The surface this nanobody covers is made of a helix end and the loop that follows it, a second helix close by, and the proline-rich start of the chain. Much of it is nonpolar, with exposed backbone and a few basic side chains. It belongs to a glutaredoxin domain-containing protein from Oceanithermus.

Target sequence: MNPPEVVLLTAPGCRRSERVRRAFKRAGLPFRELPLDDPEGARIAAEHRILASPGILVCGQPVGVFELFPECRFDPARLAARLKEVAPC

Starting nanobody: EVQLVESGGGLVQAGESLRLSCAASGSLSGPYSAGWYRQPPGKQREGVAAIYILDVTYYAESVKGRFAISKANAKNTVYLQMNSLRPEDTAVYYCKVYYGGDSYWGQGTQVTVSS

Backbone model:
Amino acid sequence: MNPPEVVLLTAPGCRRSERVRRAFKRAGLPFRELPLDDPEGARIAAEHRILASPGILVCGQPVGVFELFPECRFDPARLAARLKEVAPC
Amino acid sequence: EVQLVESGGGLVQAGESLRLSCAASGSLSGPYSAGWYRQPPGKQREGVAAIYILDVTYYAESVKGRFAISKANAKNTVYLQMNSLRPEDTAVYYCKVYYGGDSYWGQGTQVTVSS
Repeated sequence: MNPPEVVLLTAPGCRRSERVRRAFKRAGLPFRELPLDDPEGARIAAEHRILASPGILVCGQPVGVFELFPECRFDPARLAARLKEVAPC
Repeated sequence: EVQLVESGGGLVQAGESLRLSCAASGSLSGPYSAGWYRQPPGKQREGVAAIYILDVTYYAESVKGRFAISKANAKNTVYLQMNSLRPEDTAVYYCKVYYGGDSYWGQGTQVTVSS
């Protein structure tokens, strides 16, 4: 069994990347961080046409930052709904 | 730092039930995710169940309908209810907690199911 994987694609020094990382950590969410300057991060971004940091993928499917951060605040209920939607991955 | 202690393992006959507990000590003062993993004899460790944010749960196909993961947040304790146990459920069971950007593992508890 592979539980749903949340991937955060980040850029060094990017304030929005840091904000999303912090929100995920505070929520107790397991996630894998891949910098966009890492070959695997760059490949995933190109595959999904992710043009800006941060990128978020749930079970390999891109999720918009605005979808999870309405009014610029993390809404864990929206992420939980997306996690339920993609099961099983 | 978080330390996890599993309990509730033992020897049972097929068809019986066990409840595993994973008590967290230390500073769990906010949301966390948790999971149960098992390592059968001579095999790699495999995921059994997970409970993510807002109590979204996931189960291995082989345990769906028989096992249930839950949390008692007031006690910082994670449970695995294991019903209708089978000999192939025999394994060392490990608790994992994800909190504050870090992962923590327990020491494991043995579950042995005889036919």

Residues are numbered sequentially along each chain, not by an antibody convention. Every structure and outcome here is computed, and none has been measured.

At the start, the binder's CDR1 and CDR3 meet the target's Ala27 to Pro30. CDR2 spreads over the target helix running from Pro76 to Lys84 and reaches Pro3 and Pro4. All mutations are in the binder, and each mutant is built from, and compared with, the best design so far.

## Position 54

With L54E, in CDR2, computed binding goes up. Glutamate lies against the same target residues as leucine did, Pro76, Ala77 and Ala80, while the binder's Tyr58 and Tyr98 give up some contacts. The contacts don't explain the gain, though glutamate may suit a partly exposed spot by offering carbon to the helix and charge to water. We keep Glu54.

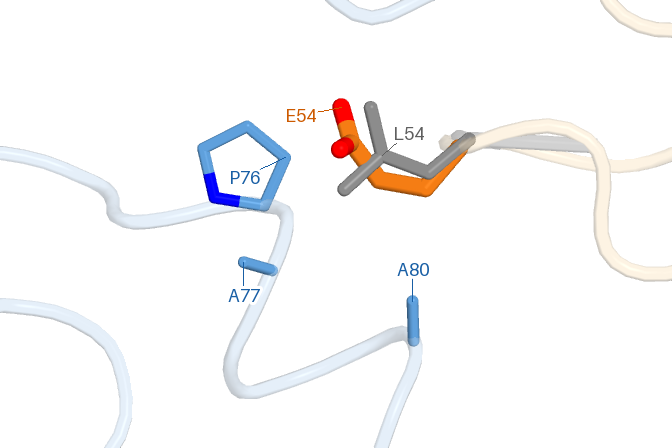
L54E beside the target's Pro76, Ala77 and Ala80, with the old side chain gray, the new one orange and target residues blue. In every panel, a dashed line is a polar contact in that particular model; the text goes by what most predictions agree on, which may be fewer bonds.

## Positions 31, 53 and 58

The mutant P31G+I53F+Y58H scores far below the best design so far. Gly31, in CDR1, gains backbone hydrogen bonds to the target's Arg26 and Gly28, and the binder's Asp55 forms a salt bridge with target Lys84. But in CDR2, Phe53 loses the target's Leu83, His58 trades Pro3 and Ala87 for Met1, and Glu54 leaves the helix. Poorer nonpolar packing may outweigh the new bonds, though no single mutation can be blamed.

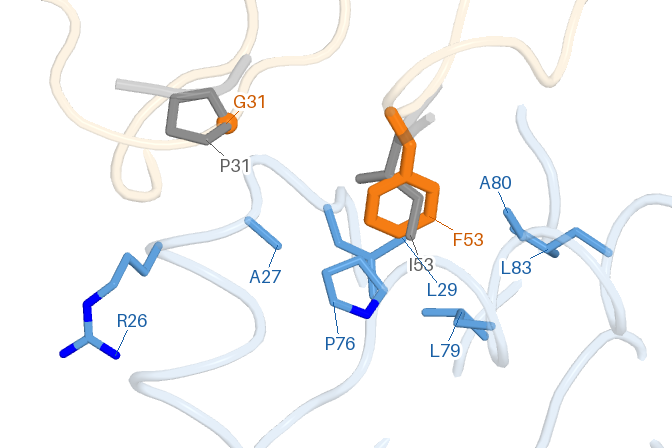
I53F and P31G with the target's Arg26, Ala27, Leu29, Pro76, Leu79 and Leu83.

## Position 58

Y58F improves predicted binding. The ring still rests on the target's Pro3, Pro4 and Ala87, and only the hydroxyl is gone. That group had no hydrogen bond to the target in the Glu54 design, so this nonpolar patch probably prefers a plain ring. Phe58 is carried forward.

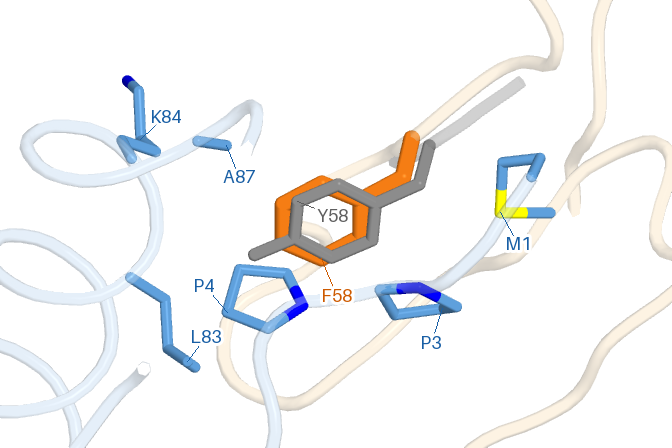
Y58F among the target's Pro3, Pro4, Leu83 and Ala87.

## Position 98

Y98H, in CDR3, leaves predicted binding essentially unchanged. Histidine keeps tyrosine's contact with the target's Pro30 and adds a hydrogen bond to the Leu29 backbone, while the binder's Phe58 picks up Leu83. Either ring seems adequate, and Tyr98 stays for now.

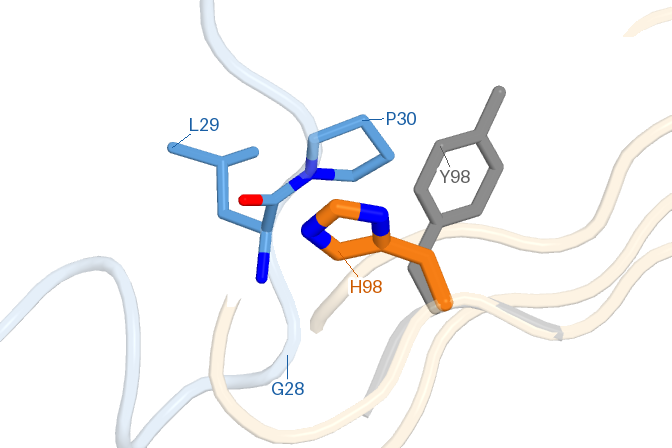
Y98H next to the target's Gly28, Leu29 and Pro30.

## Positions 31, 98 and 100

P31G+Y98H+G100E is favored by the calculation. Where Pro31 leaned on the target's Ala27, Gly31 makes a backbone hydrogen bond with Arg26. Glycine brings flexibility and an amide hydrogen that proline lacks. His98 stays on Pro30, and the binder's Ala50 and Phe58 gain Met1. Glu100, in CDR3, only grazes the target's Lys25 and Arg26, although its charge complements them.

Y98H alone made little difference, which points toward the other two mutations without separating them. All three are kept.

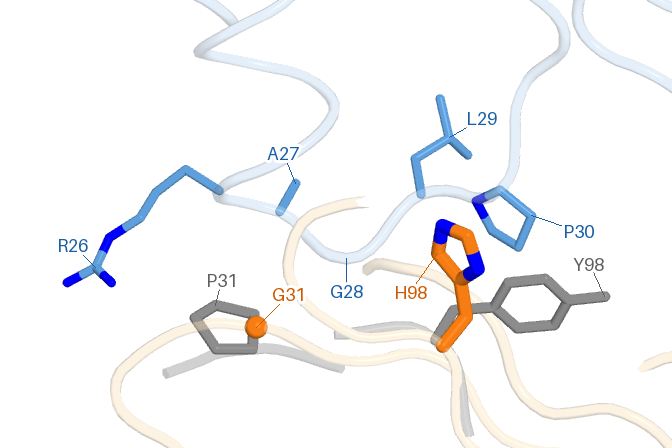
Y98H and P31G along the target's Arg26 to Pro30.

## Position 29

S29T scores about level with the best design so far. Neither residue at this CDR1 position holds a lasting contact with the target, so an extra methyl presumably has little to act on. Ser29 remains.

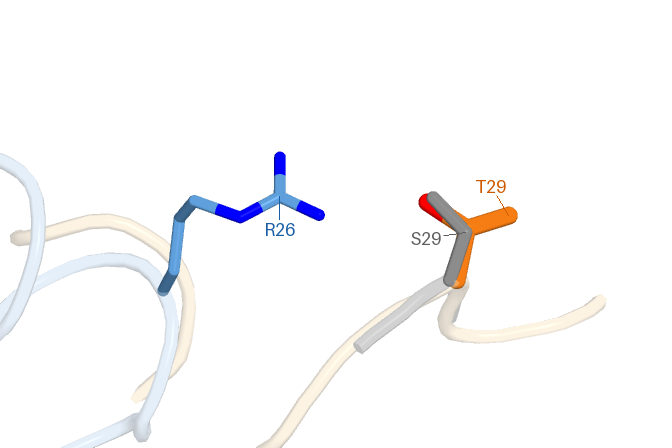
S29T and the target's Arg26.

## Position 52

Y52E is predicted to destabilize the complex severely. Tyr52, in CDR2, lies against the target's Pro3 and Pro30, and with glutamate the binder can no longer be placed reliably. Aromatic faces stack well on proline rings, and a carboxylate is probably a poor substitute.

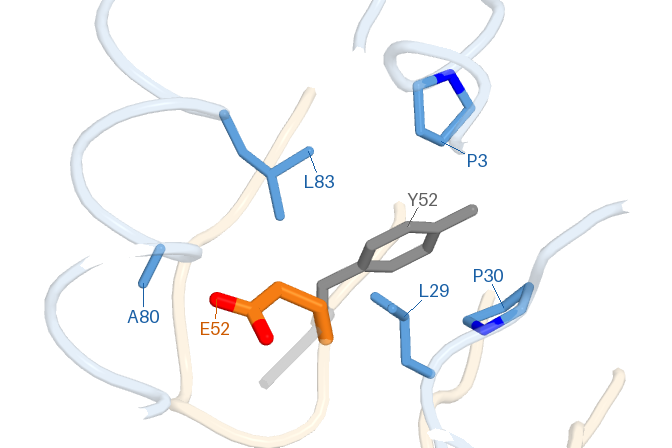
Y52E laid onto the earlier design's pose, near the target's Pro3, Leu29, Pro30 and Leu83.

## Position 33

S33V reduces predicted binding. Ser33, in CDR1, hydrogen-bonds to the backbone of the target's Gly28 through both its own backbone and its hydroxyl. Valine still touches Gly28 and Pro30 but makes neither bond, and the binder's Ile53 loses Leu29. The missing hydroxyl, the branched shape or both could be responsible.

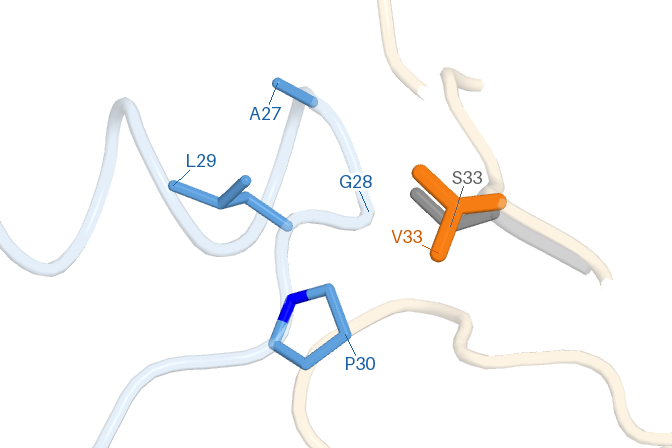
S33V against the target's Ala27 to Pro30.

## Positions 33, 58 and 98

With S33T+F58Y+H98Y, computed binding goes down sharply. Thr33 preserves the bonds to the target's Gly28, and Tyr98 adds Gly28 and Leu29 to its Pro30 contact, but Tyr58 loses Leu83 and Ala87. That fits the earlier preference for phenylalanine, without showing how the loss divides among the mutations.

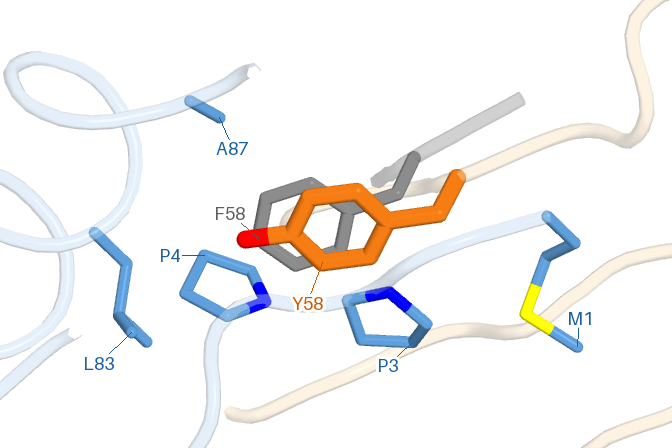
F58Y with the target's Met1, Pro3, Pro4, Leu83 and Ala87.

## Position 33 again

S33T on its own is disfavored by the calculation. Threonine keeps serine's hydrogen bonds to the target's Gly28 and its contact with Pro30, yet neighboring binder residues shift. Ala50 loses Met1, Ile53 loses Leu29, and Tyr52 exchanges Pro3 for Pro4 and Leu29. Threonine and valine both branch next to the backbone, so the likely lesson is that this spot has little spare room. We stay with serine.

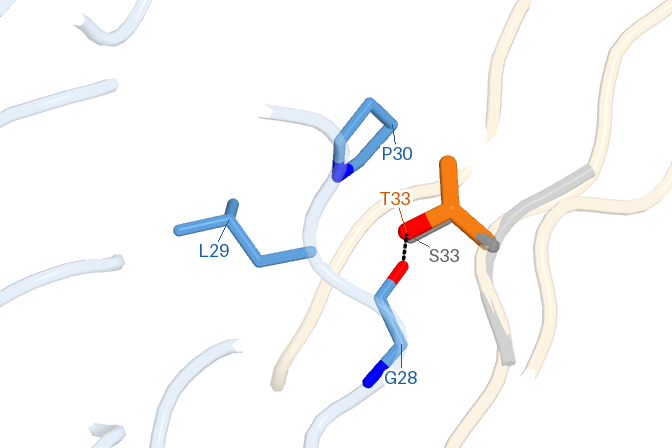
S33T beside the target's Gly28, Leu29 and Pro30.

## Position 30

For G30Y, in CDR1, predicted binding holds about steady. Glycine only brushed the target's Arg26, whereas tyrosine lies against it and hydrogen-bonds to it. The binder's Gly31 also gains a backbone bond with Gly28. These extra contacts bring no clear benefit, perhaps because arginine is already well served by water, and the mutation is not kept.

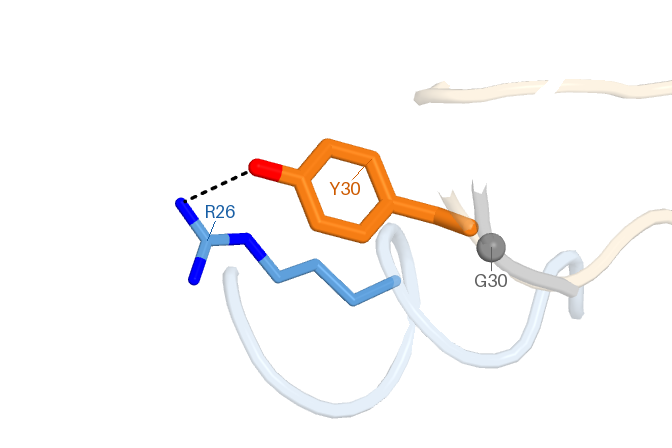
G30Y with the target's Arg26.

## Position 32

Y32D scores far below the best design so far, and no dependable binding arrangement emerges. Tyr32 makes only glancing contact with the target's Ala27 and Gly28, which hardly explains such a loss. Its ring may support the shape of CDR1, or aspartate may be unwelcome near the target's backbone carbonyls.

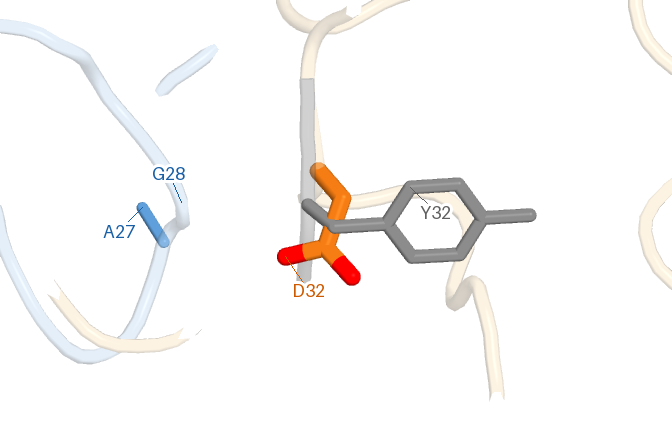
Y32D near the target's Ala27 and Gly28.

## Position 31

G31W greatly reduces predicted binding. Tryptophan gives up the backbone bond with the target's Arg26 and settles on Ala27 and Pro76, the very residues that the binder's Ile53 now loses. The large ring appears to compete with its neighbor for the same surface, so Gly31 stays.

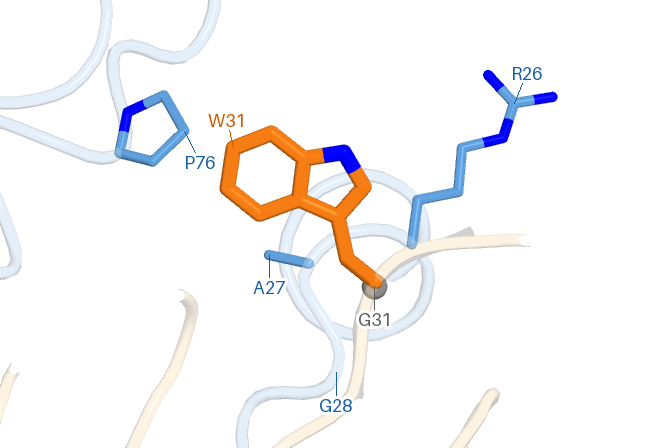
G31W with the target's Arg26, Ala27, Gly28 and Pro76.

## Positions 54, 58 and 101

The calculation strongly disfavors E54I+F58W+G101V. Before the change, Glu54 sat on the target helix, Phe58 covered the patch around Pro3, Pro4 and Leu83, and Gly101, in CDR3, just reached Lys25. Afterward the binder's position is too uncertain to read contacts from. Added bulk at any of these sites could be the cause.

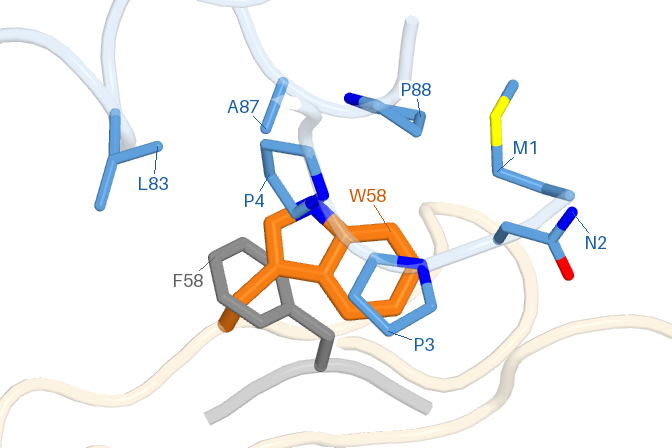
F58W among the target's Met1, Pro3, Pro4, Leu83 and Ala87.

## Positions 29, 52 and 101

Computed binding drops steeply for S29A+Y52F+G101R, which yields no trustworthy model of the complex. Ser29 had no stable target contact to lose. Phe52 removes the hydroxyl from the ring that met the target's Pro3 and Pro30, and Arg101 puts bulk and positive charge where glycine skimmed the target's Lys25. Repulsion is plausible, but the effects cannot be separated.

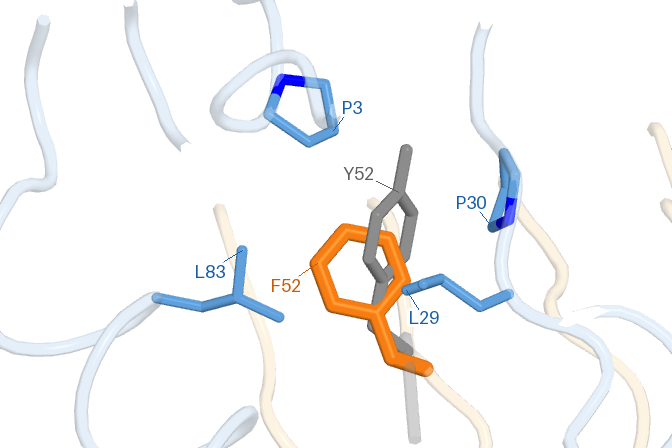
Y52F laid onto the earlier design's pose, near the target's Pro3, Leu29, Pro30 and Leu83.

## Position 101

G101P is predicted to destabilize the complex badly, leaving the binder without a well-defined placement. Losing a faint contact with the target's Lys25 seems too little to account for that. Every mutant that replaces Gly101 fares very poorly, and this one isolates the position, suggesting that CDR3 needs a backbone turn or close fit that glycine allows.

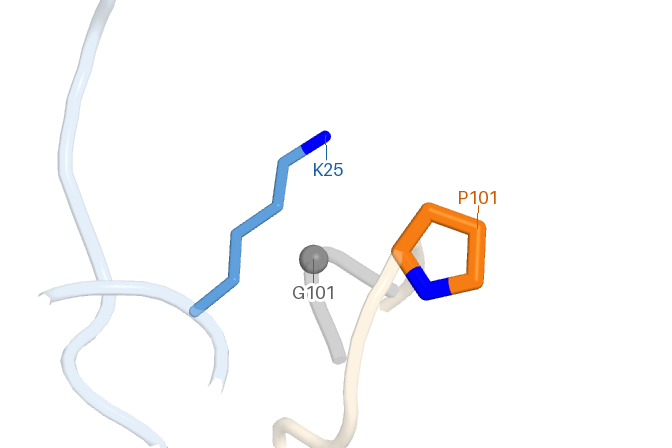
G101P and the target's Lys25.

## What this target wants

The best design overall is L54E+Y58F+P31G+Y98H+G100E. It scores far above the starting nanobody, and its interface is predicted with confidence.

Final nanobody: EVQLVESGGGLVQAGESLRLSCAASGSLSGGYSAGWYRQPPGKQREGVAAIYIEDVTFYAESVKGRFAISKANAKNTVYLQMNSLRPEDTAVYYCKVHYEGDSYWGQGTQVTVSS

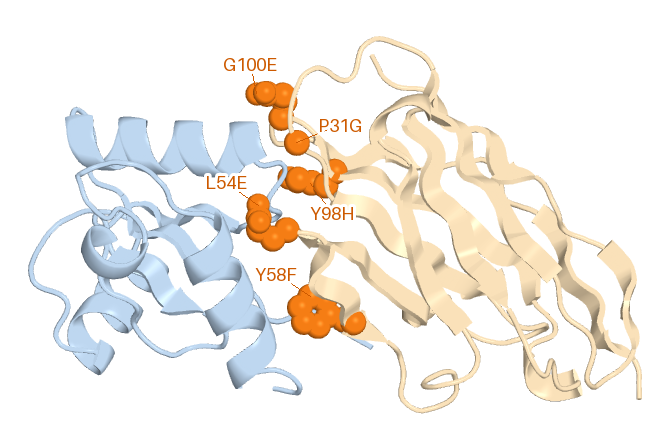
The whole final complex, with the target pale blue, the binder pale orange and side chains that differ from the start as orange spheres.

The predictions favor a binder that meets the target's exposed backbone with small residues: Gly31 bonding to Arg26, and an unbranched Ser33 bonding to Gly28. On the nonpolar surface they favor Tyr52 against the target's Pro3 and Pro30, and phenylalanine over tyrosine at binder position 58, across Met1, Pro3, Pro4, Leu83 and Ala87.

Along the target helix, glutamate is preferred to leucine at binder position 54. The binder's Ile53 covers Ala27, Leu29, Pro76, Leu79 and Leu83, and its Val56 covers Ala80 and Lys84, though neither is tested alone. Histidine or tyrosine serves at position 98, against the target's Pro30. Glu100 comes with a favored combination, but its own share is unknown.

The calculation argues against a large ring at binder position 31, branching at 33, acidic replacements for Tyr32 or Tyr52, and giving up Gly101. Changes at 29 and 30 offer no clear predicted gain, even when they add contacts.